The target is an RT0821/Lpp0805 family surface protein from Roseibium.

Target sequence: MQVGTDDLKTPTILTGSIPSAADEAYTDLSVEDRQSIAKNFDTLDKDLASGAGLDDLKLPWLNGISGNSGTISEINSTAFTQTGCLGFKTTANTISGIKLYSGTACRDITQKFAVTALTVSDA

Starting minibinder: SSAAFDRAAARLRELLEEDGETRESRILRRAIRNFAANNGDSNSSKSKRSYYLFLRTLIEEFDIDVDVDEFDEDEAERAIRLLAELIQ

In silico complex, binder last:
Amino acid sequence: MQVGTDDLKTPTILTGSIPSAADEAYTDLSVEDRQSIAKNFDTLDKDLASGAGLDDLKLPWLNGISGNSGTISEINSTAFTQTGCLGFKTTANTISGIKLYSGTACRDITQKFAVTALTVSDA
Amino acid sequence: SSAAFDRAAARLRELLEEDGETRESRILRRAIRNFAANNGDSNSSKSKRSYYLFLRTLIEEFDIDVDVDEFDEDEAERAIRLLAELIQ
Repeated sequence: MQVGTDDLKTPTILTGSIPSAADEAYTDLSVEDRQSIAKNFDTLDKDLASGAGLDDLKLPWLNGISGNSGTISEINSTAFTQTGCLGFKTTANTISGIKLYSGTACRDITQKFAVTALTVSDA
Repeated sequence: SSAAFDRAAARLRELLEEDGETRESRILRRAIRNFAANNGDSNSSKSKRSYYLFLRTLIEEFDIDVDVDEFDEDEAERAIRLLAELIQ
């Protein structure tokens, strides 16, 4: 199969993929980093029931294995009752530097949150 | 409440002051600096809940033997601010 060199650079992803802000985010933040992010939402049961103060809440996260860390902000729970999902932003301080990410975290059948979408936010 | 706070703060301080630079002390310093940068507003943090949640995260990630439910948000804010000053 031909290499995808249409205009200029071949992405590091081999077959058929188009590099994206989501691809960059999943490269920057491992599954374990995303788990560290998601478990902070598991502490919000009372806040989600009341709805108070979520948009002002800042949730730090740390992956003690990788050393990556960040701060979750701008938590959006407006669709939570209907979808089980929260919108959020987070910074991350990784070997790649400091970046801002936008994401979605959804509660699964075990009542635990998982990050289901993540993209690098352009500031 | 006060005793659990003192133990948590003391254990985190010990991690920061261990002989040599351990992997744990480097990770802890980086996490505190990142948190302080996002919450170090001169107007003081309005969200003491964020300081409490950060202290809980540190207790869990560093396996500190305290009950996270025994201290309040004011104690957590004080602990984190003191640790942040220590590592400046």

Binding was never measured; every structure and outcome here is a computed prediction.

## Mutant 1

I27S + S50D changes I27, which rests on target G67, and S50, which hydrogen-bonds to the backbone of target K58. In the prediction, the pair appears to impair binding. No reliable complex emerges, perhaps because serine covers the exposed glycine poorly or aspartate cannot donate the hydrogen bond.

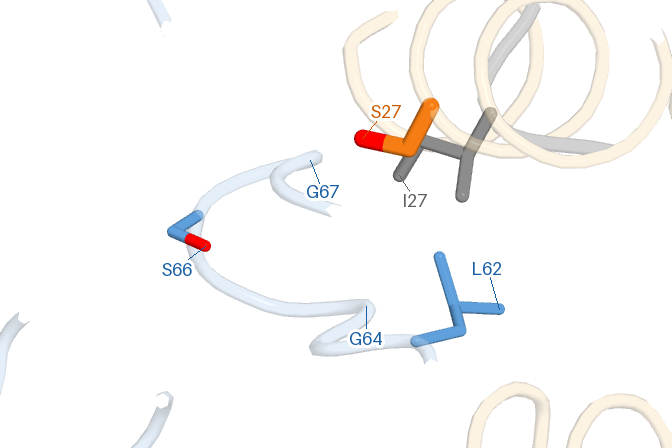
Binder I27S near target L62, G64, S66 and G67, with the old side chain gray, the new one orange and the target blue. These views use one predicted model apiece and draw its polar contacts as dashes; the text goes by what most predictions agree on, which may be fewer bonds.

## Mutant 2

R23L + F54W replaces R23, hydrogen-bonded to the backbone of target I65, and F54, which lies against target P60. With both present, the binder's hold is expected to loosen. Its placement becomes uncertain. Leucine's side chain cannot hydrogen-bond, and tryptophan may be too bulky.

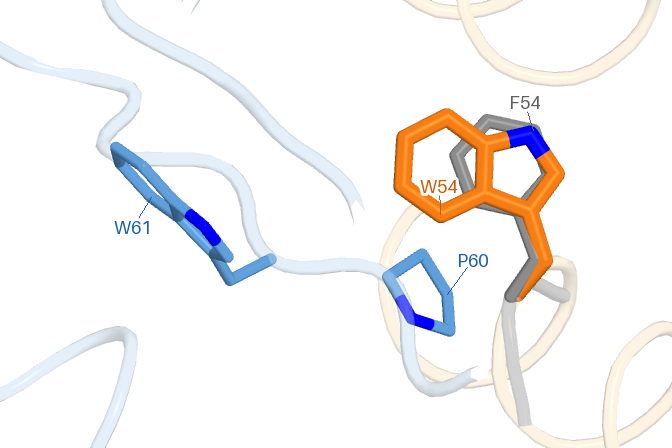
Binder F54W near target P60 and W61.

## Mutant 3

N38G + L53V + F54V alters N38, hydrogen-bonded to target T71, and the L53/F54 pair beside target P60. According to the prediction, the binder gets worse at holding the target. It finds no dependable position. Smaller side chains may leave gaps, and glycine and valine both favor helices weakly.

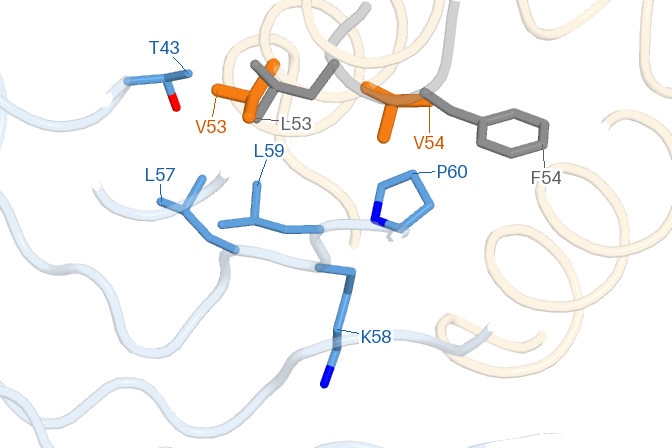
Binder L53V + F54V near target T43, L57, K58, L59 and P60.

## Mutant 4

In N34F + E77D, N34 only grazes target S69, G70, T71 and T91, while E77 makes no lasting contact. Following these substitutions, predicted binding is far better, and both are kept.

F34 spreads over target S69, G70, T91, A92, N93 and I98, and binder N38 gains a hydrogen bond to target T91. These mostly small residues plausibly leave room for a flat ring. D77 stays out of contact, so F34 is the likelier cause, though it is not tested alone.

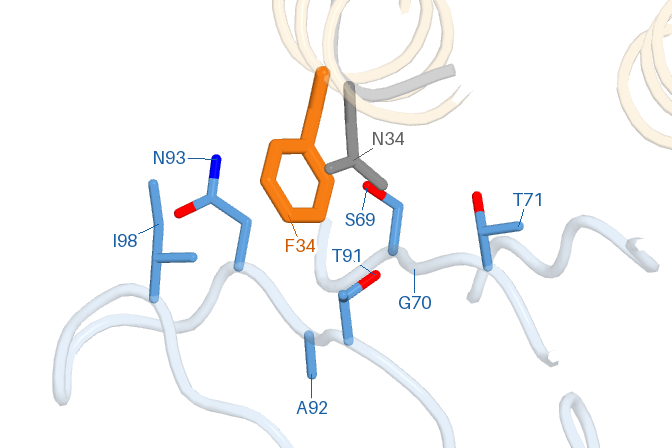
Binder N34F near target S69–T71, T91–N93 and I98.

## Mutant 5

I27V + K46I trims the side chain over target G67 and replaces a lysine salt-bridged to target D56. My read of the prediction: probably a loss in affinity against the best design so far. V27 touches target G64 and G67, and I46 still meets target D56, without the salt bridge. A hydrophobic group beside that charge, or less bulk at 27, could be responsible.

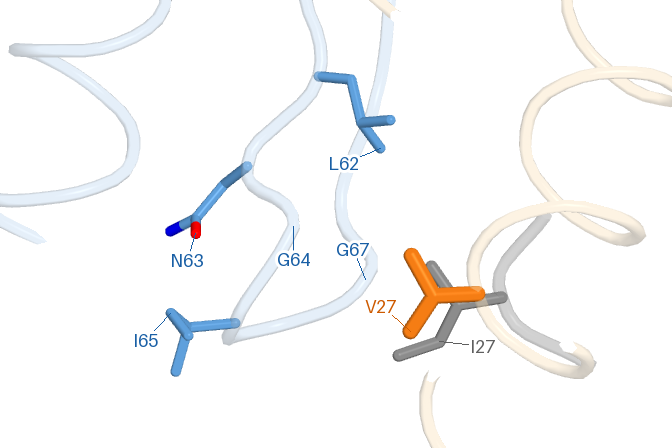
Binder I27V near target L62–I65 and G67.

## Mutant 6

F34H + E61R changes the ring over target G70 along with E61, which salt-bridges target K39, touches target L62 and hydrogen-bonds to the backbone of target G64. The computed call: far worse. No trustworthy complex forms. Arginine probably repels target K39, and histidine offers a smaller, more polar ring.

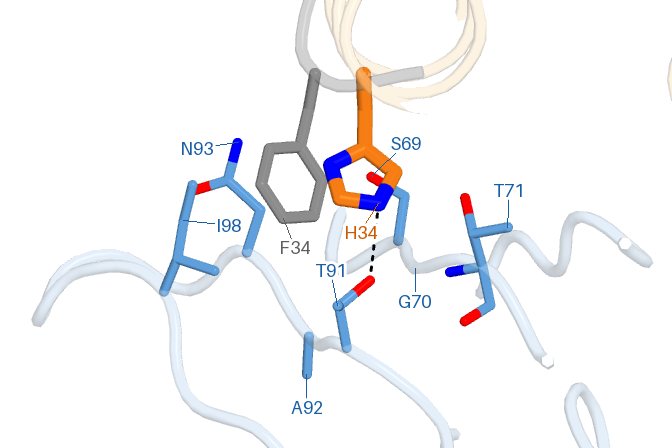
Binder F34H near target S69–T71, T91–N93 and I98.

## Mutant 7

N38Q + T57V involves N38, which touches target T71 and hydrogen-bonds to target T91, and T57, which sits against target W61 and L62. The pair appears to improve predicted binding and is carried forward.

The longer Q38 hydrogen-bonds to both target threonines. V57 keeps the same neighbors, with a methyl replacing a hydroxyl, which should suit their nonpolar surface. Either substitution could supply the gain.

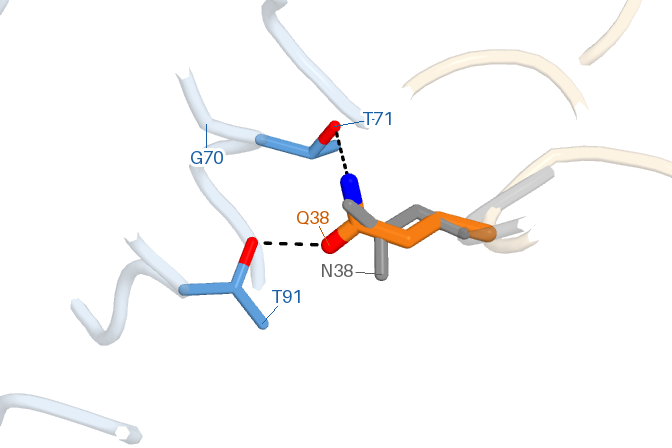
Binder N38Q near target G70, T71 and T91.

## Mutant 8

I27Q + V57L + E61W replaces the residues facing target G67, W61/L62 and K39, respectively. With all three present, the modelled hold loosens sharply. The binder cannot be placed reliably. Tryptophan forfeits the salt bridge, and the larger side chains may crowd the target's strand.

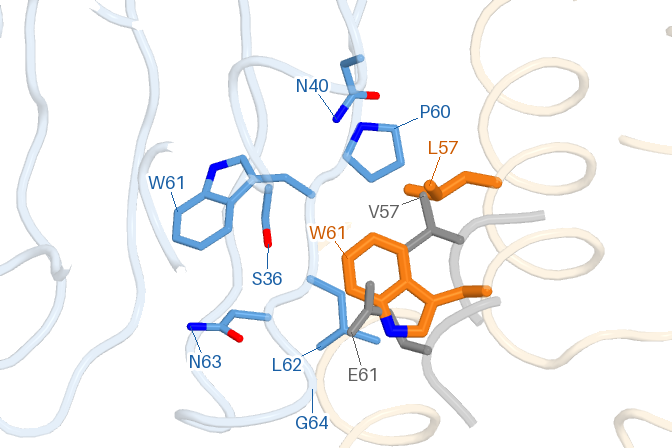
Binder V57L + E61W near target S36, N40 and P60–G64.

## Mutant 9

G40P + K46A + F71I changes G40 and F71, loop residues with no lasting target contact, and K46, which now leans on target D56 without a salt bridge. According to the prediction, the binder holds the target better, and all three substitutions stay.

A46 only brushes target D56, while P40 and I71 remain out of contact. The contacts do not explain the gain, though proline might stiffen its loop.

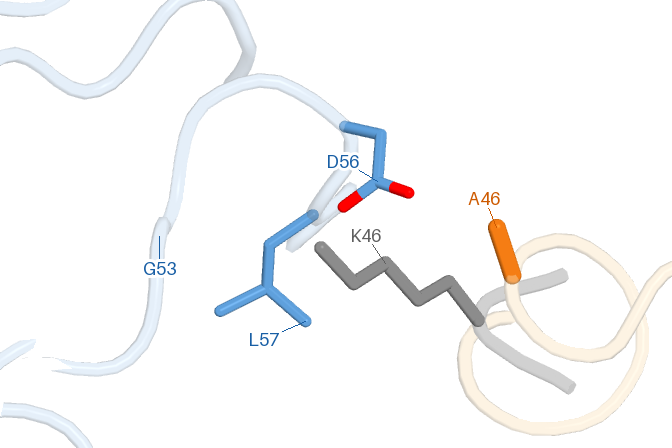
Binder K46A near target G53, D56 and L57.

## Mutant 10

S50T + F54D + V57N runs along the binder's third helix, where the old residues touch target K58, P60 and W61/L62. Following these substitutions, predicted binding is far worse than for the best design so far. No clear arrangement survives, plausibly because burying aspartate and asparagine against nonpolar groups costs them their water.

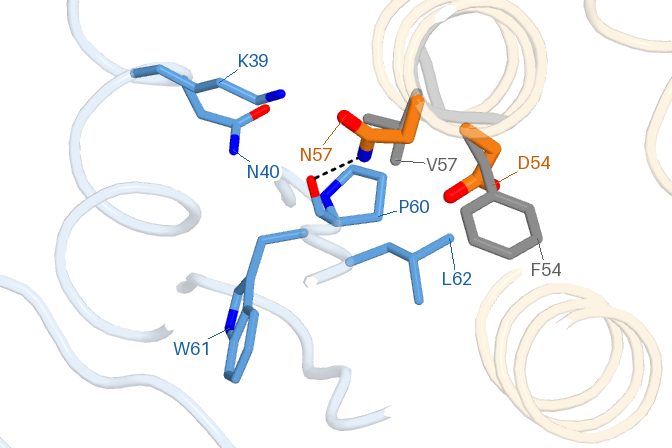
Binder F54D + V57N near target K39, N40 and P60–L62.

## Mutant 11

F34W + L53E enlarges the ring over target G70 and puts a charge where leucine now meets target P60. My read of the prediction: probably a loss in affinity.

W34 keeps target S69, N93 and I98 but loses G70, T91 and A92, and binder Q38 no longer presses against target T91. The larger ring seems to fit less well. E53 touches target L59 and P60, unpromising partners for a carboxylate.

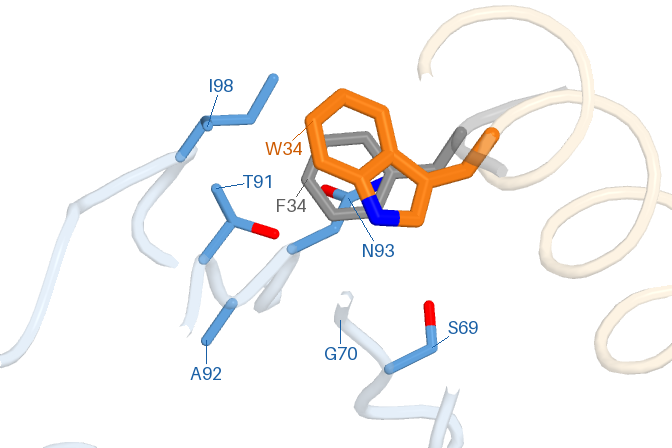
Binder F34W near target S69, G70, T91–N93 and I98.

## Mutant 12

R23V + F54Y + E61Q alters the hydrogen-bond donor to target I65, the ring on target P60 and the partner of target K39. The computed call: far worse. The complex becomes uncertain. Valine loses the hydrogen bond, glutamine lacks the charge, and tyrosine adds a hydroxyl that may go unpaired.

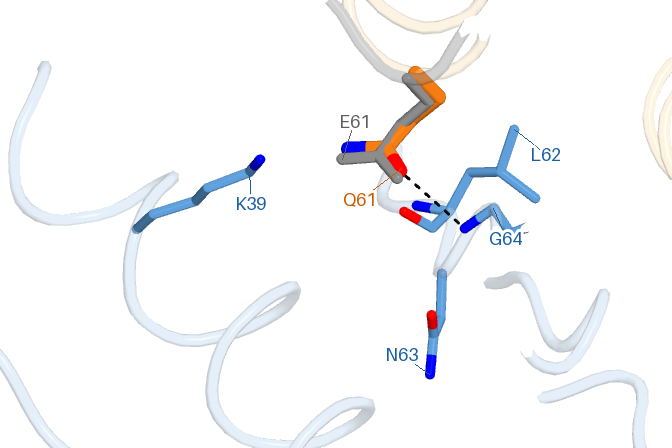
Binder E61Q near target K39 and L62–G64.

## Mutant 13

R23Q + F34M + F35V changes the residues facing target I65, G70 and P60, respectively. In the prediction, the combination appears to impair binding severely. No convincing placement remains. Losing two neighboring rings probably removes much of the second helix's packing, and glutamine has less reach than arginine.

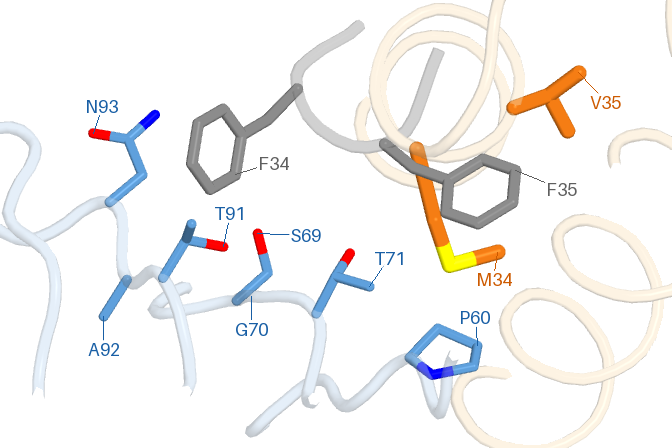
Binder F34M + F35V, laid onto the earlier design's pose, near target P60, S69–T71 and T91–N93.

## Mutant 14

F34A + F35V + F54L replaces the ring over target G70 and both rings on target P60. With these present, the hold is expected to loosen greatly. The binder sits differently: A34 skims target N40, V35 loses contact, and L54 still meets target P60. The rings together may set its orientation.

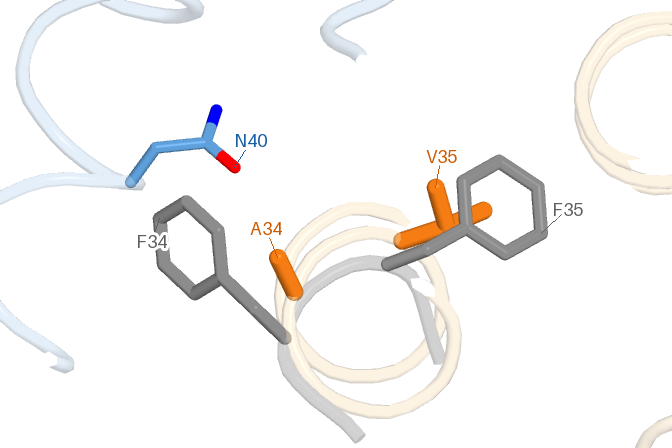
Binder F34A + F35V near target N40, with the old binder laid onto the new pose.

## Mutant 15

R30L + S50P + V57N changes R30, hydrogen-bonded to the backbone of target G67, and the residues against target K58 and W61/L62. According to the prediction, the binder becomes far worse at holding the target.

It shifts, and none of the new residues keeps a stable contact. Binder F34 also leaves target T91, and binder F62 leaves target L62. Proline may distort the helix, compounding a lost hydrogen bond and a poorly suited amide.

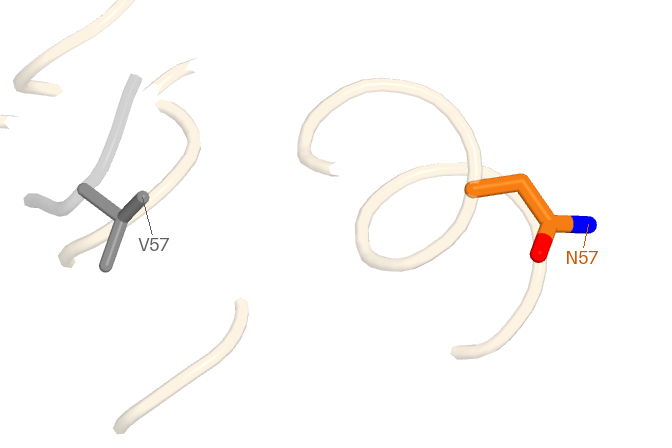
Binder V57N, with the old binder laid onto the new pose and no target residue close enough to draw.

## Mutant 16

F35D + R49T replaces a ring on target P60 and an arginine that salt-bridges target D47 and lies along target L57. Following these substitutions, predicted binding is far worse. The binder has no well-defined position. Aspartate probably suits the proline surface poorly, and threonine has neither arginine's reach nor its charge.

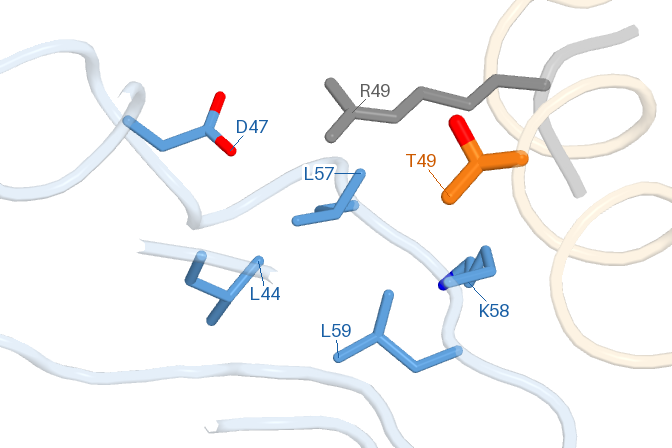
Binder R49T, laid onto the earlier design's pose, near target L44, D47 and L57–L59.

## Mutant 17

R23W + L53W changes the residues touching the backbone of target I65 and the ring of target P60. My read of the prediction: probably a loss in affinity. W23 preserves the hydrogen bond and W53 still meets target P60, so the contacts leave the loss unexplained.

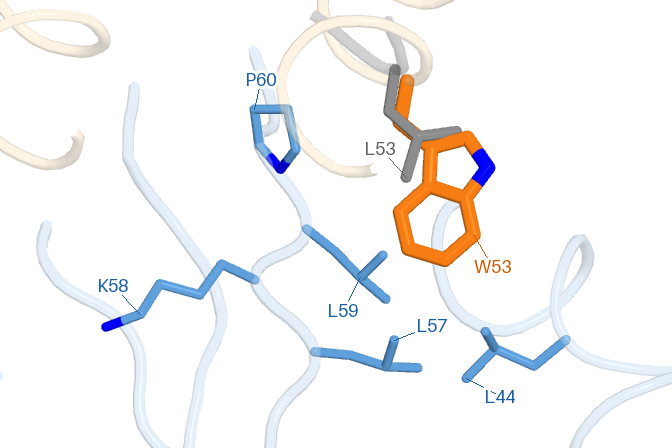
Binder L53W near target L44 and L57–P60.

## What the predictions favor

The best design overall is mutant 9, carrying N34F + N38Q + G40P + K46A + T57V + F71I + E77D. It has a confidently modelled interface and is predicted to bind far better than the start.

Final minibinder: SSAAFDRAAARLRELLEEDGETRESRILRRAIRFFAAQNPDSNSSASKRSYYLFLRVLIEEFDIDVDVDEIDEDEADRAIRLLAELIQ

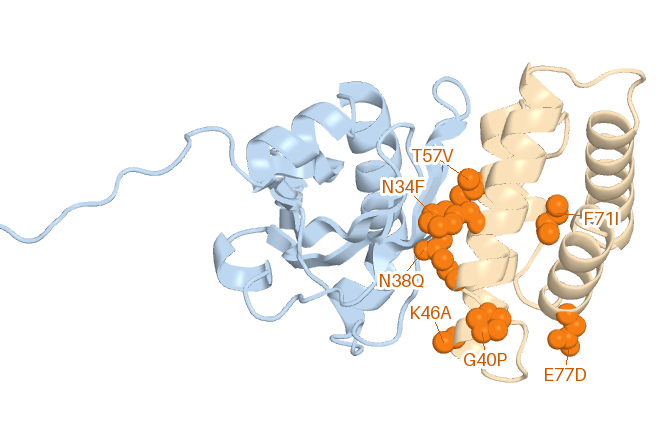
The final complex, with the target pale blue, the binder pale orange and side chains that differ from the start as orange spheres.

Substitutions always come in groups, so individual preferences are inferences. The predictions favor a nonpolar center: phenylalanine at binder position 34 over the target's G70 patch, binder F35, L53 and F54 around target P60, and binder A31, V57 and F62 against target L62. Binder I27 covers target G67, and the small binder S50 fits beside target K58.

Around this center, they favor matched polar groups. Binder Q38 bridges target T71 and T91, binder R23 and R30 donate hydrogen bonds to the target backbone, and binder R49 and E61 pair with target D47 and K39.

They disfavor combinations that shrink or enlarge the binder's interface rings, put charges or amides against target P60–L62, remove the charge at binder position 49 or 61, or place proline within the third helix.